Tuning a minibinder against a Stenotrophomonas oxidase family protein

The target is a pyridoxamine 5'-phosphate oxidase family protein from Stenotrophomonas, or possibly one domain of it. The binder is a 63-residue miniprotein.

Target sequence: MPNSPAFSERIDALLAEFHVLSLAACDGDRQWAAPLFYVFDPARTRLVLVTDPATEHGTLMLRNSEVVVTVAGGGADIGQLRGLQMRGHATPIAQARTDGGAVLYQQRFKPPVALSPVYWQFVPSWIKATDNRVRFGYKERWPQQ

Starting binder: MEKYKLPPDESEKNLILIIGQILLLVQDKDGITFDSVVKIIRESYDEESAEMAIKVFKKETGR

The two are predicted to dock like this:
Amino acid sequence: MPNSPAFSERIDALLAEFHVLSLAACDGDRQWAAPLFYVFDPARTRLVLVTDPATEHGTLMLRNSEVVVTVAGGGADIGQLRGLQMRGHATPIAQARTDGGAVLYQQRFKPPVALSPVYWQFVPSWIKATDNRVRFGYKERWPQQ
Amino acid sequence: MEKYKLPPDESEKNLILIIGQILLLVQDKDGITFDSVVKIIRESYDEESAEMAIKVFKKETGR
Repeated sequence: MPNSPAFSERIDALLAEFHVLSLAACDGDRQWAAPLFYVFDPARTRLVLVTDPATEHGTLMLRNSEVVVTVAGGGADIGQLRGLQMRGHATPIAQARTDGGAVLYQQRFKPPVALSPVYWQFVPSWIKATDNRVRFGYKERWPQQ
Repeated sequence: MEKYKLPPDESEKNLILIIGQILLLVQDKDGITFDSVVKIIRESYDEESAEMAIKVFKKETGR
């Protein structure tokens, strides 16, 4: 059985360009959002991030793994505005020492061991990419159908 | 418009990413100070990195 379809080259490039995402989690009527470092793991079509399960968003994600995520760049320059709006699931990585994406995160960021980093994966189910560098309002969706 | 920026340096660039990472990792905690961040860097990396973090904090804050 095939896994999730690969992302397009543009979505790959956008995910690889940045290193901070904004994540919003919810459970019932409680919601919380947090900025998090991430690495793109193309081999597994996911993002890997580090956050403490005891944070407000961490406790929400443990109760309901459905999250929304954004990544954006270009600042105030409208012609350079680009980013991703995503829906998907965030769950802890059980075997982080041997997980290929967690190793990518470690190699990229060398997170501080004194804080006992806990690794999570974000698996997108739907992505809307915007990239004004192509033309004003250029949009691309994943999956494509 | 920018007349001054940090000297280009791969060690300094990596440290700025480490500091940013630490600040996000501790965002839910109260009482985080420059000394707290420097201590985390000293405990997780080495003394040279901690000393460079002190320089970066002074430069960025004007202290």

The site on the target combines a largely nonpolar strand surface, including P35, L36, F37 and V50, with a stretch of helix and loop running from Y105 to L115. Target loop residues H19 and T55 also take part. The binder initially meets this site mainly through its first two helices.

Every structure and binding change here comes from computer prediction, with nothing measured in the lab. Each design makes substitutions in the parent, the best binder so far, and is compared with it.

1. Q: Is binding lost with I22D? A: Yes, predicted binding falls sharply, and the starting binder remains the parent. I22, in the binder's first helix, rests against target P112. With aspartate there, no reliable complex emerges, so there are no new contacts to inspect. A likely reason is that burying a carboxylate against a proline ring strips away its water and offers no hydrogen bond in return.

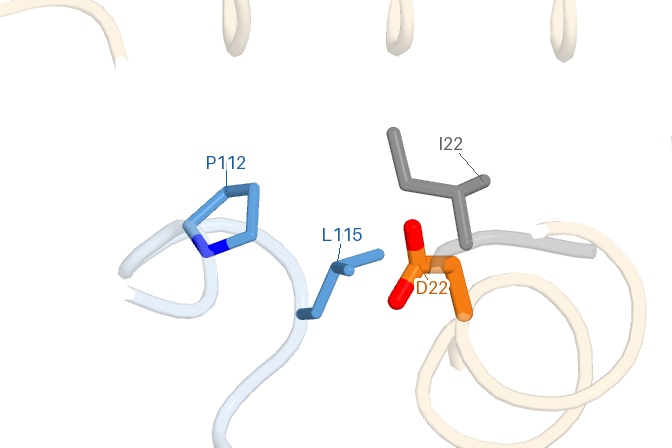
I22D near target P112 and L115, with the old side chain in gray, the new one in orange and target residues in blue. The close-ups each come from a single predicted structure, whose polar contacts are dashed; the description keeps to bonds found in a majority of the models.

2. Q: Could Q27W tighten the binder's hold on the target? A: Yes, it is predicted to boost binding, and this design becomes the parent. Near the end of the binder's first helix, Q27 hydrogen-bonds to the backbone of target P35. Tryptophan instead packs against that proline, whose ring may be better served by a nonpolar partner. Other changes could contribute too: binder Y4 and L6 pick up contacts with target Q106, P111 and K110, while binder V26, D28 and Y45 give some up.

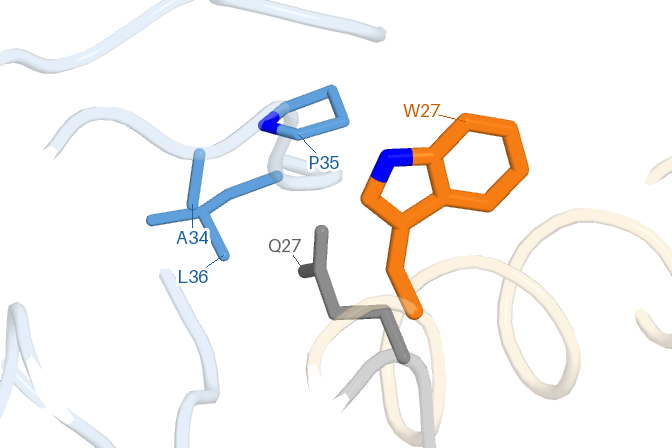
Q27W beside target A34, P35 and L36.

3. Q: How does L17M+S44K affect affinity for the target? A: Predicted affinity drops steeply, so the parent stays. Binder L17, in the first helix, lies against target H19. Binder S44, in the second, sits on target P112 and hydrogen-bonds to the backbone of V113 and A114. The new design cannot be placed on the target with confidence. A long, charged lysine may fit poorly in the serine's snug position, but the methionine could also be responsible.

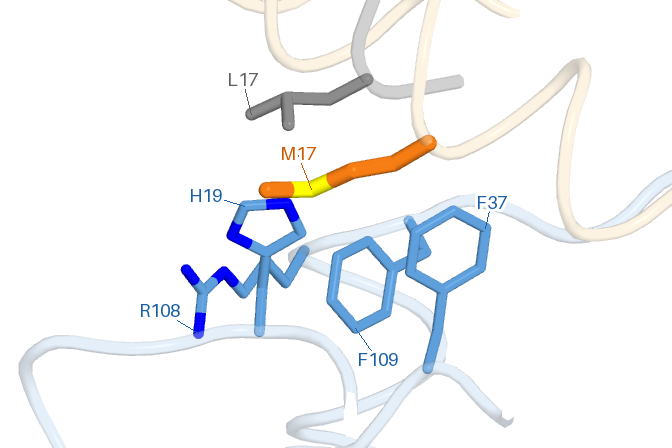
L17M among target H19, F37, R108 and F109.

4. Q: What does Y4E+L6Y do to the strength of the complex? A: It is predicted to weaken it, and neither substitution is kept. In the binder's N-terminal loop, Y4 spreads across target Q106, K110, P111 and V113, hydrogen-bonding to Q106 and the P111 backbone. Glutamate retains only the bond to Q106. Binder Y6 packs against target K110, as leucine does, and takes over the bond to P111, while binder I18 and Y45 add packing. These gains may fall short of replacing the broad aromatic surface at position 4, though the two substitutions cannot be judged separately.

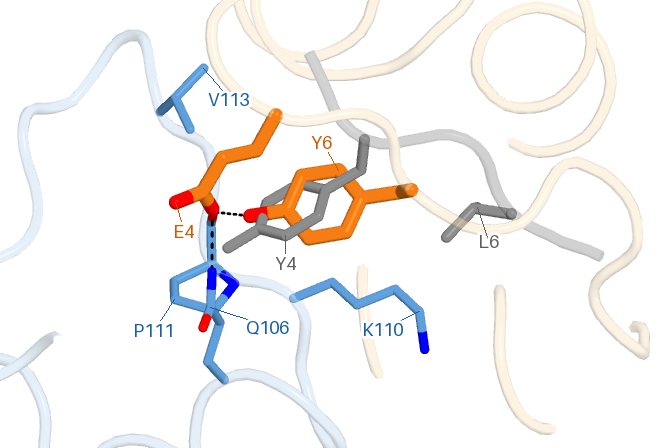
Y4E+L6Y near target Q106, K110, P111 and V113, with the old binder overlaid on the new pose.

5. Q: Is binding lost with Q21S? A: Yes, modelled binding declines, and the parent is unchanged. From the binder's first helix, Q21 reaches target F37, Y105, F109 and P111, with hydrogen bonds to Y105 and the F109 backbone. Serine still touches both phenylalanines but makes neither bond, and binder L25 shifts from target P112 to P111. Serine is probably too short to reach the polar partners in this aromatic pocket.

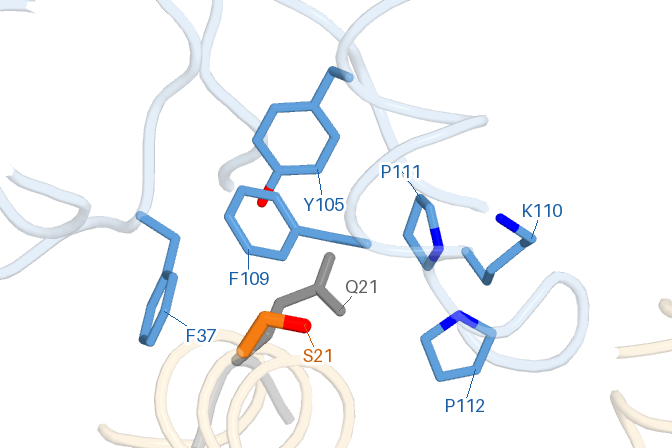
Q21S with target F37, Y105 and F109 through P112.

6. Q: Could Y45F improve binding? A: No, binding is expected to stay about level, and the parent keeps its tyrosine. Y45, in the loop after the binder's second helix, hydrogen-bonds to the backbone of target K110. Phenylalanine lacks the hydroxyl and packs against K110 instead, while binder L17 and I18 gain contacts with target F109 and K110, respectively. The extra packing may offset the missing bond, or the bond may matter little.

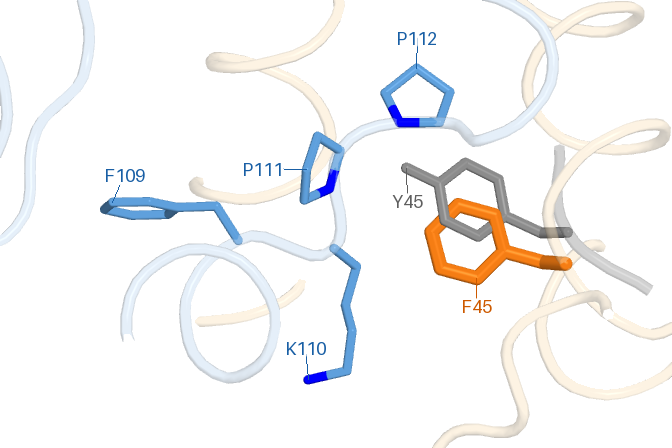
Y45F beside target F109, K110, P111 and P112.

7. Q: What effect does K13E+Q21N have on affinity? A: Computed affinity increases, and both substitutions pass into the new parent. Position 13, in the binder's first helix, makes no lasting target contact as either lysine or glutamate. Binder N21 keeps the hydrogen bond to target Y105 and the packing against F37 and F109, but lets go of P111 and the F109 backbone. The shorter amide may fit more comfortably, or the charge reversal may help indirectly. The contacts alone do not explain the gain, and neither substitution can claim it.

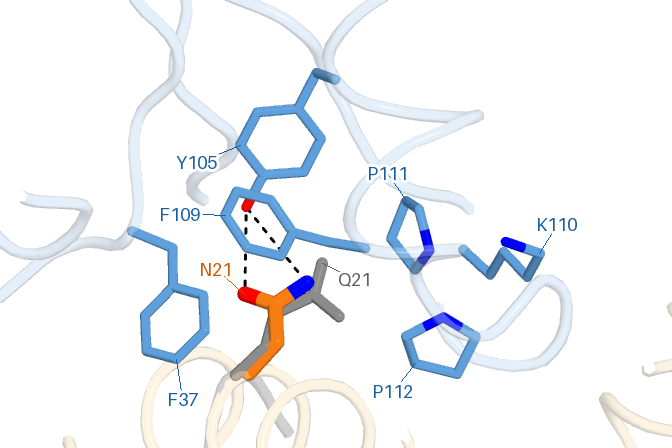
Q21N with target F37, Y105 and F109 through P112.

8. Q: What does E43F do to the strength of the complex? A: It weakens the modelled complex and is dropped. E43, in the binder's second helix, only grazes target V113 and A114. Phenylalanine packs against A114, and binder Y4 and V26 gain contacts with target P111 and L115, but binder D28 loses a hydrogen bond to target W32. One possibility is that a small alanine at the rim offers too little cover for a large hydrophobic ring.

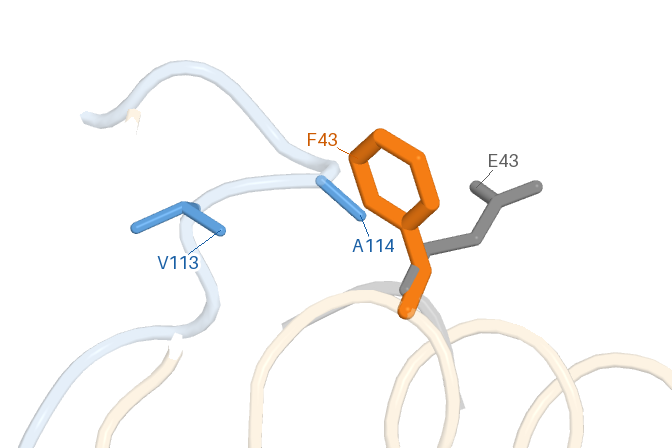
E43F next to target V113 and A114.

9. Q: Is binding lost with E2Q+E43D? A: No, predicted binding is roughly preserved, and with no clear gain the parent stands. Before and after, binder position 2, in the N-terminal loop, just brushes target V113, and position 43 skims V113 and A114. Binder Y4 gains packing against target P111 as N21 loses it against F109. Both substitutions are conservative and polar, which plausibly suits positions at the edge of the interface.

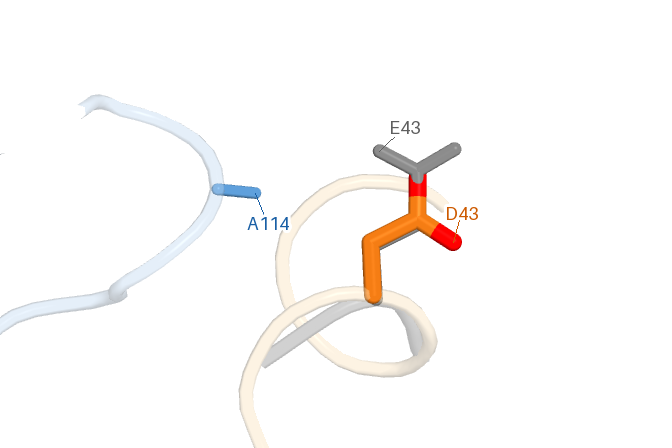
E43D beside target A114.

10. Q: Could W27L strengthen binding? A: Yes, it boosts modelled binding, making this design the parent. Leucine packs against target P35 just as tryptophan does. Binder Y4 gains contact with target P111, while binder N21 parts from target F109 and D28 loses its bond to target W32. These shifts offer no obvious explanation, but leucine may supply enough nonpolar surface for the proline while fitting the helix more easily.

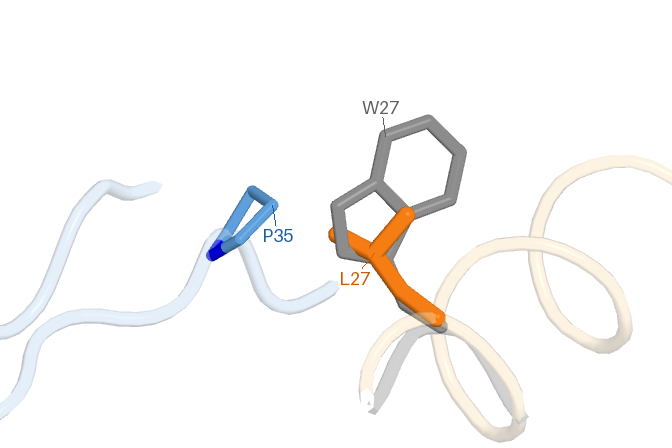
W27L against target P35.

11. Q: How does L27V+D28I affect affinity? A: Affinity is predicted to fall a long way, so the parent keeps L27 and D28. The shorter valine no longer holds contact with target P35. Isoleucine, in the loop just past the binder's first helix, packs against target T55 as aspartate does. Binder N21 regains target F109, and I18 loses target K110. Uncovering P35 could be costly, as could adjacent beta-branched residues where the helix ends, but the pair leaves the cause open.

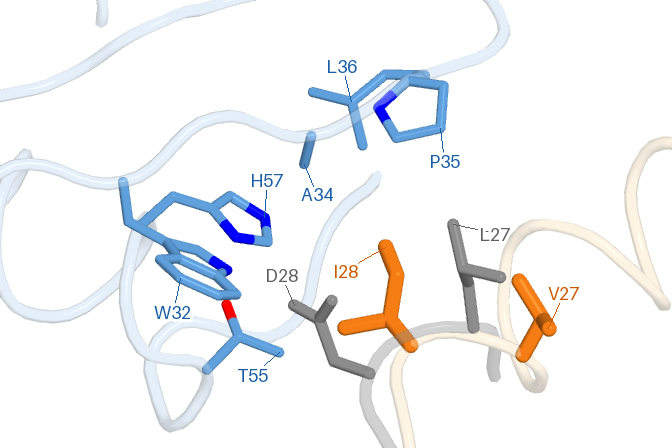
L27V+D28I near target W32, P35, L36, T55 and H57.

12. Q: What does E2F do to the strength of the complex? A: It greatly weakens the predicted complex, and the parent stays. Like glutamate, phenylalanine scarcely reaches target V113. The changes lie elsewhere: binder Y4, I18 and L25 lose target V113, K110 and P112, respectively. Meanwhile binder I18 and N21 meet target F109, and N14 hydrogen-bonds to target R108. A hydrophobic residue with little to pack against may unsettle the N-terminal loop, though its own contacts do not account for so large a drop.

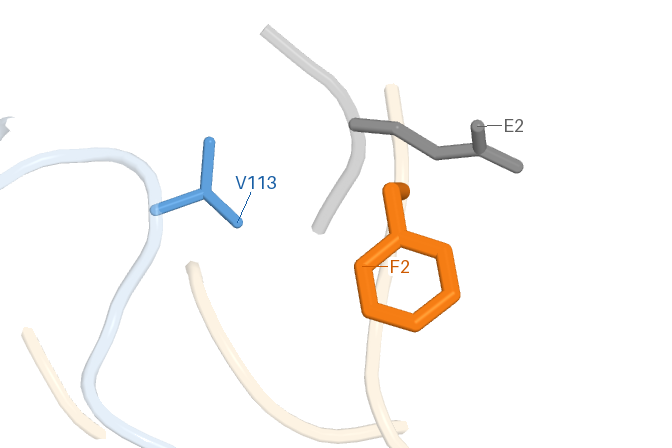
E2F near target V113.

13. Q: Is binding lost with V26F? A: Yes, computed binding declines steeply, and valine is retained. V26, in the binder's first helix, makes only glancing contact with target L115, whereas phenylalanine packs against it. Binder K29 also gains a salt bridge to target D52, N21 meets target F109, and I18 moves from target K110 to F109. The added contacts look attractive, but the larger ring may push the helix out of its preferred position.

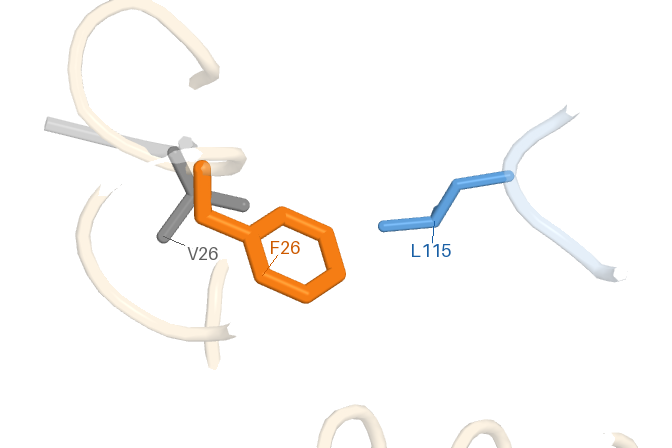
V26F beside target L115.

14. Q: Could L17Q+N21H boost binding? A: No, it is predicted to reduce binding, and the parent carries on. Binder L17 packs against target H19 and F109. Glutamine keeps F109, trades H19 for F37 and hydrogen-bonds to target R108. Histidine at binder position 21 preserves the F37 contact and Y105 bond while adding packing against target Y105 and P111, and binder I18 loses target K110. Either lost hydrophobic surface at 17 or crowding at 21 could be the cost.

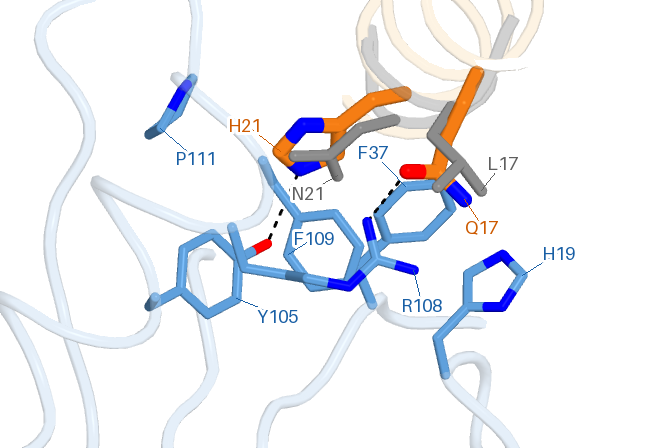
L17Q+N21H among target H19, F37, Y105, R108, F109 and P111.

15. Q: What effect does E2M have on affinity? A: Predicted affinity decreases, and glutamate stays. Methionine remains at the fringe of target V113, and the only contact lost is between binder I18 and target K110. That says little about the cause. Taken with the phenylalanine and glutamine designs, it suggests that binder position 2 prefers a polar side chain.

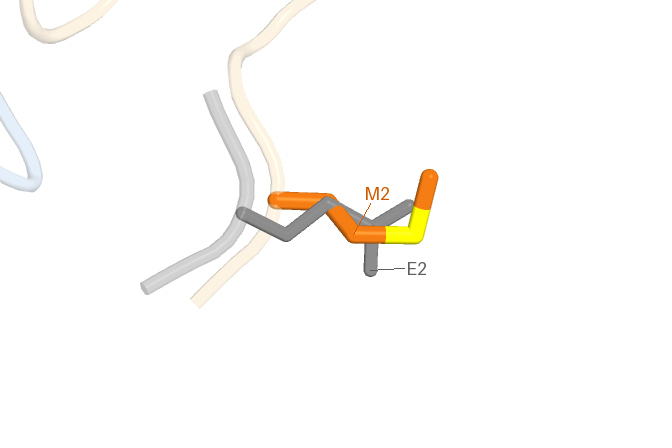
E2M, with no target residue close enough to be drawn.

16. Q: What does L17Q alone do to the strength of the complex? A: It weakens the modelled complex and is not adopted. Glutamine touches target H19 and hydrogen-bonds to R108 but gives up leucine's packing against F109, while binder I18 slides from target K110 to F109. Both designs containing Q17 gain the R108 bond and still decline, suggesting that this aromatic patch favors a nonpolar partner. L17Q could therefore account for the decline in design 14, leaving the effect of N21H unsettled.

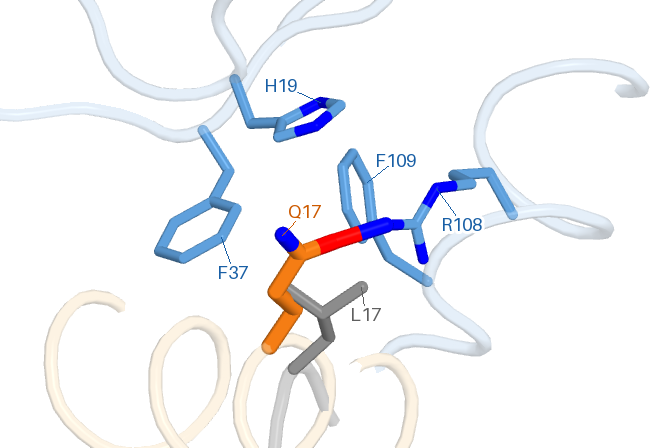
L17Q with target H19, F37, R108 and F109.

The best binder overall is design 10, which carries K13E+Q21N+Q27L. It is predicted to bind far better than the starting binder, with a confidently modelled interface.

Final binder: MEKYKLPPDESEENLILIIGNILLLVLDKDGITFDSVVKIIRESYDEESAEMAIKVFKKETGR

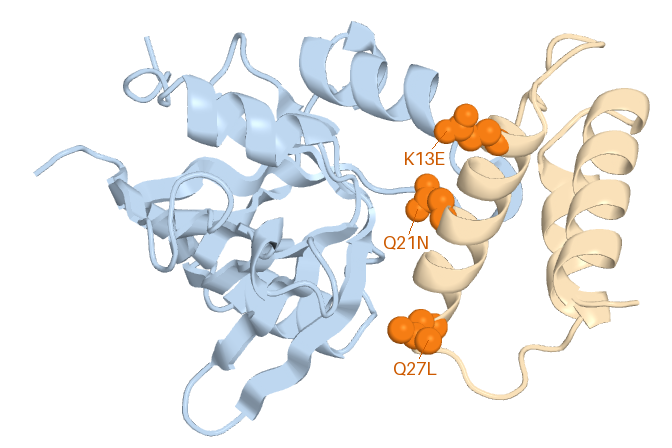
The whole final complex, with the target in pale blue, the binder in pale orange and side chains that differ from the start as orange spheres.

So what does this target want? The predictions favor a nonpolar face on the binder's first helix: L17 against target H19 and F109, I22 against P112, and L27 against P35. Binder L24, L25 and I40 extend that surface over target V20, F37, V50 and L115, although they are never varied here. At binder position 21, the favored designs carry an amide that reaches target Y105, with asparagine's advantage seen only alongside K13E.

Around the target's K110 to A114 stretch, the best design uses aromatic Y4 for broad coverage and small S44 for backbone hydrogen bonds, while position 45 accepts tyrosine or phenylalanine. Binder I18 against target K110 may also help, since every variant of design 10 loses that contact and fares worse in prediction.

The predictions argue against aspartate at binder position 22, serine at 21, glutamine at 17, a bulky ring at 26, and large hydrophobic residues at the peripheral positions 2 and 43. They favor side chains matched to the size and polarity of each spot, and an extra contact is no guarantee of stronger predicted binding.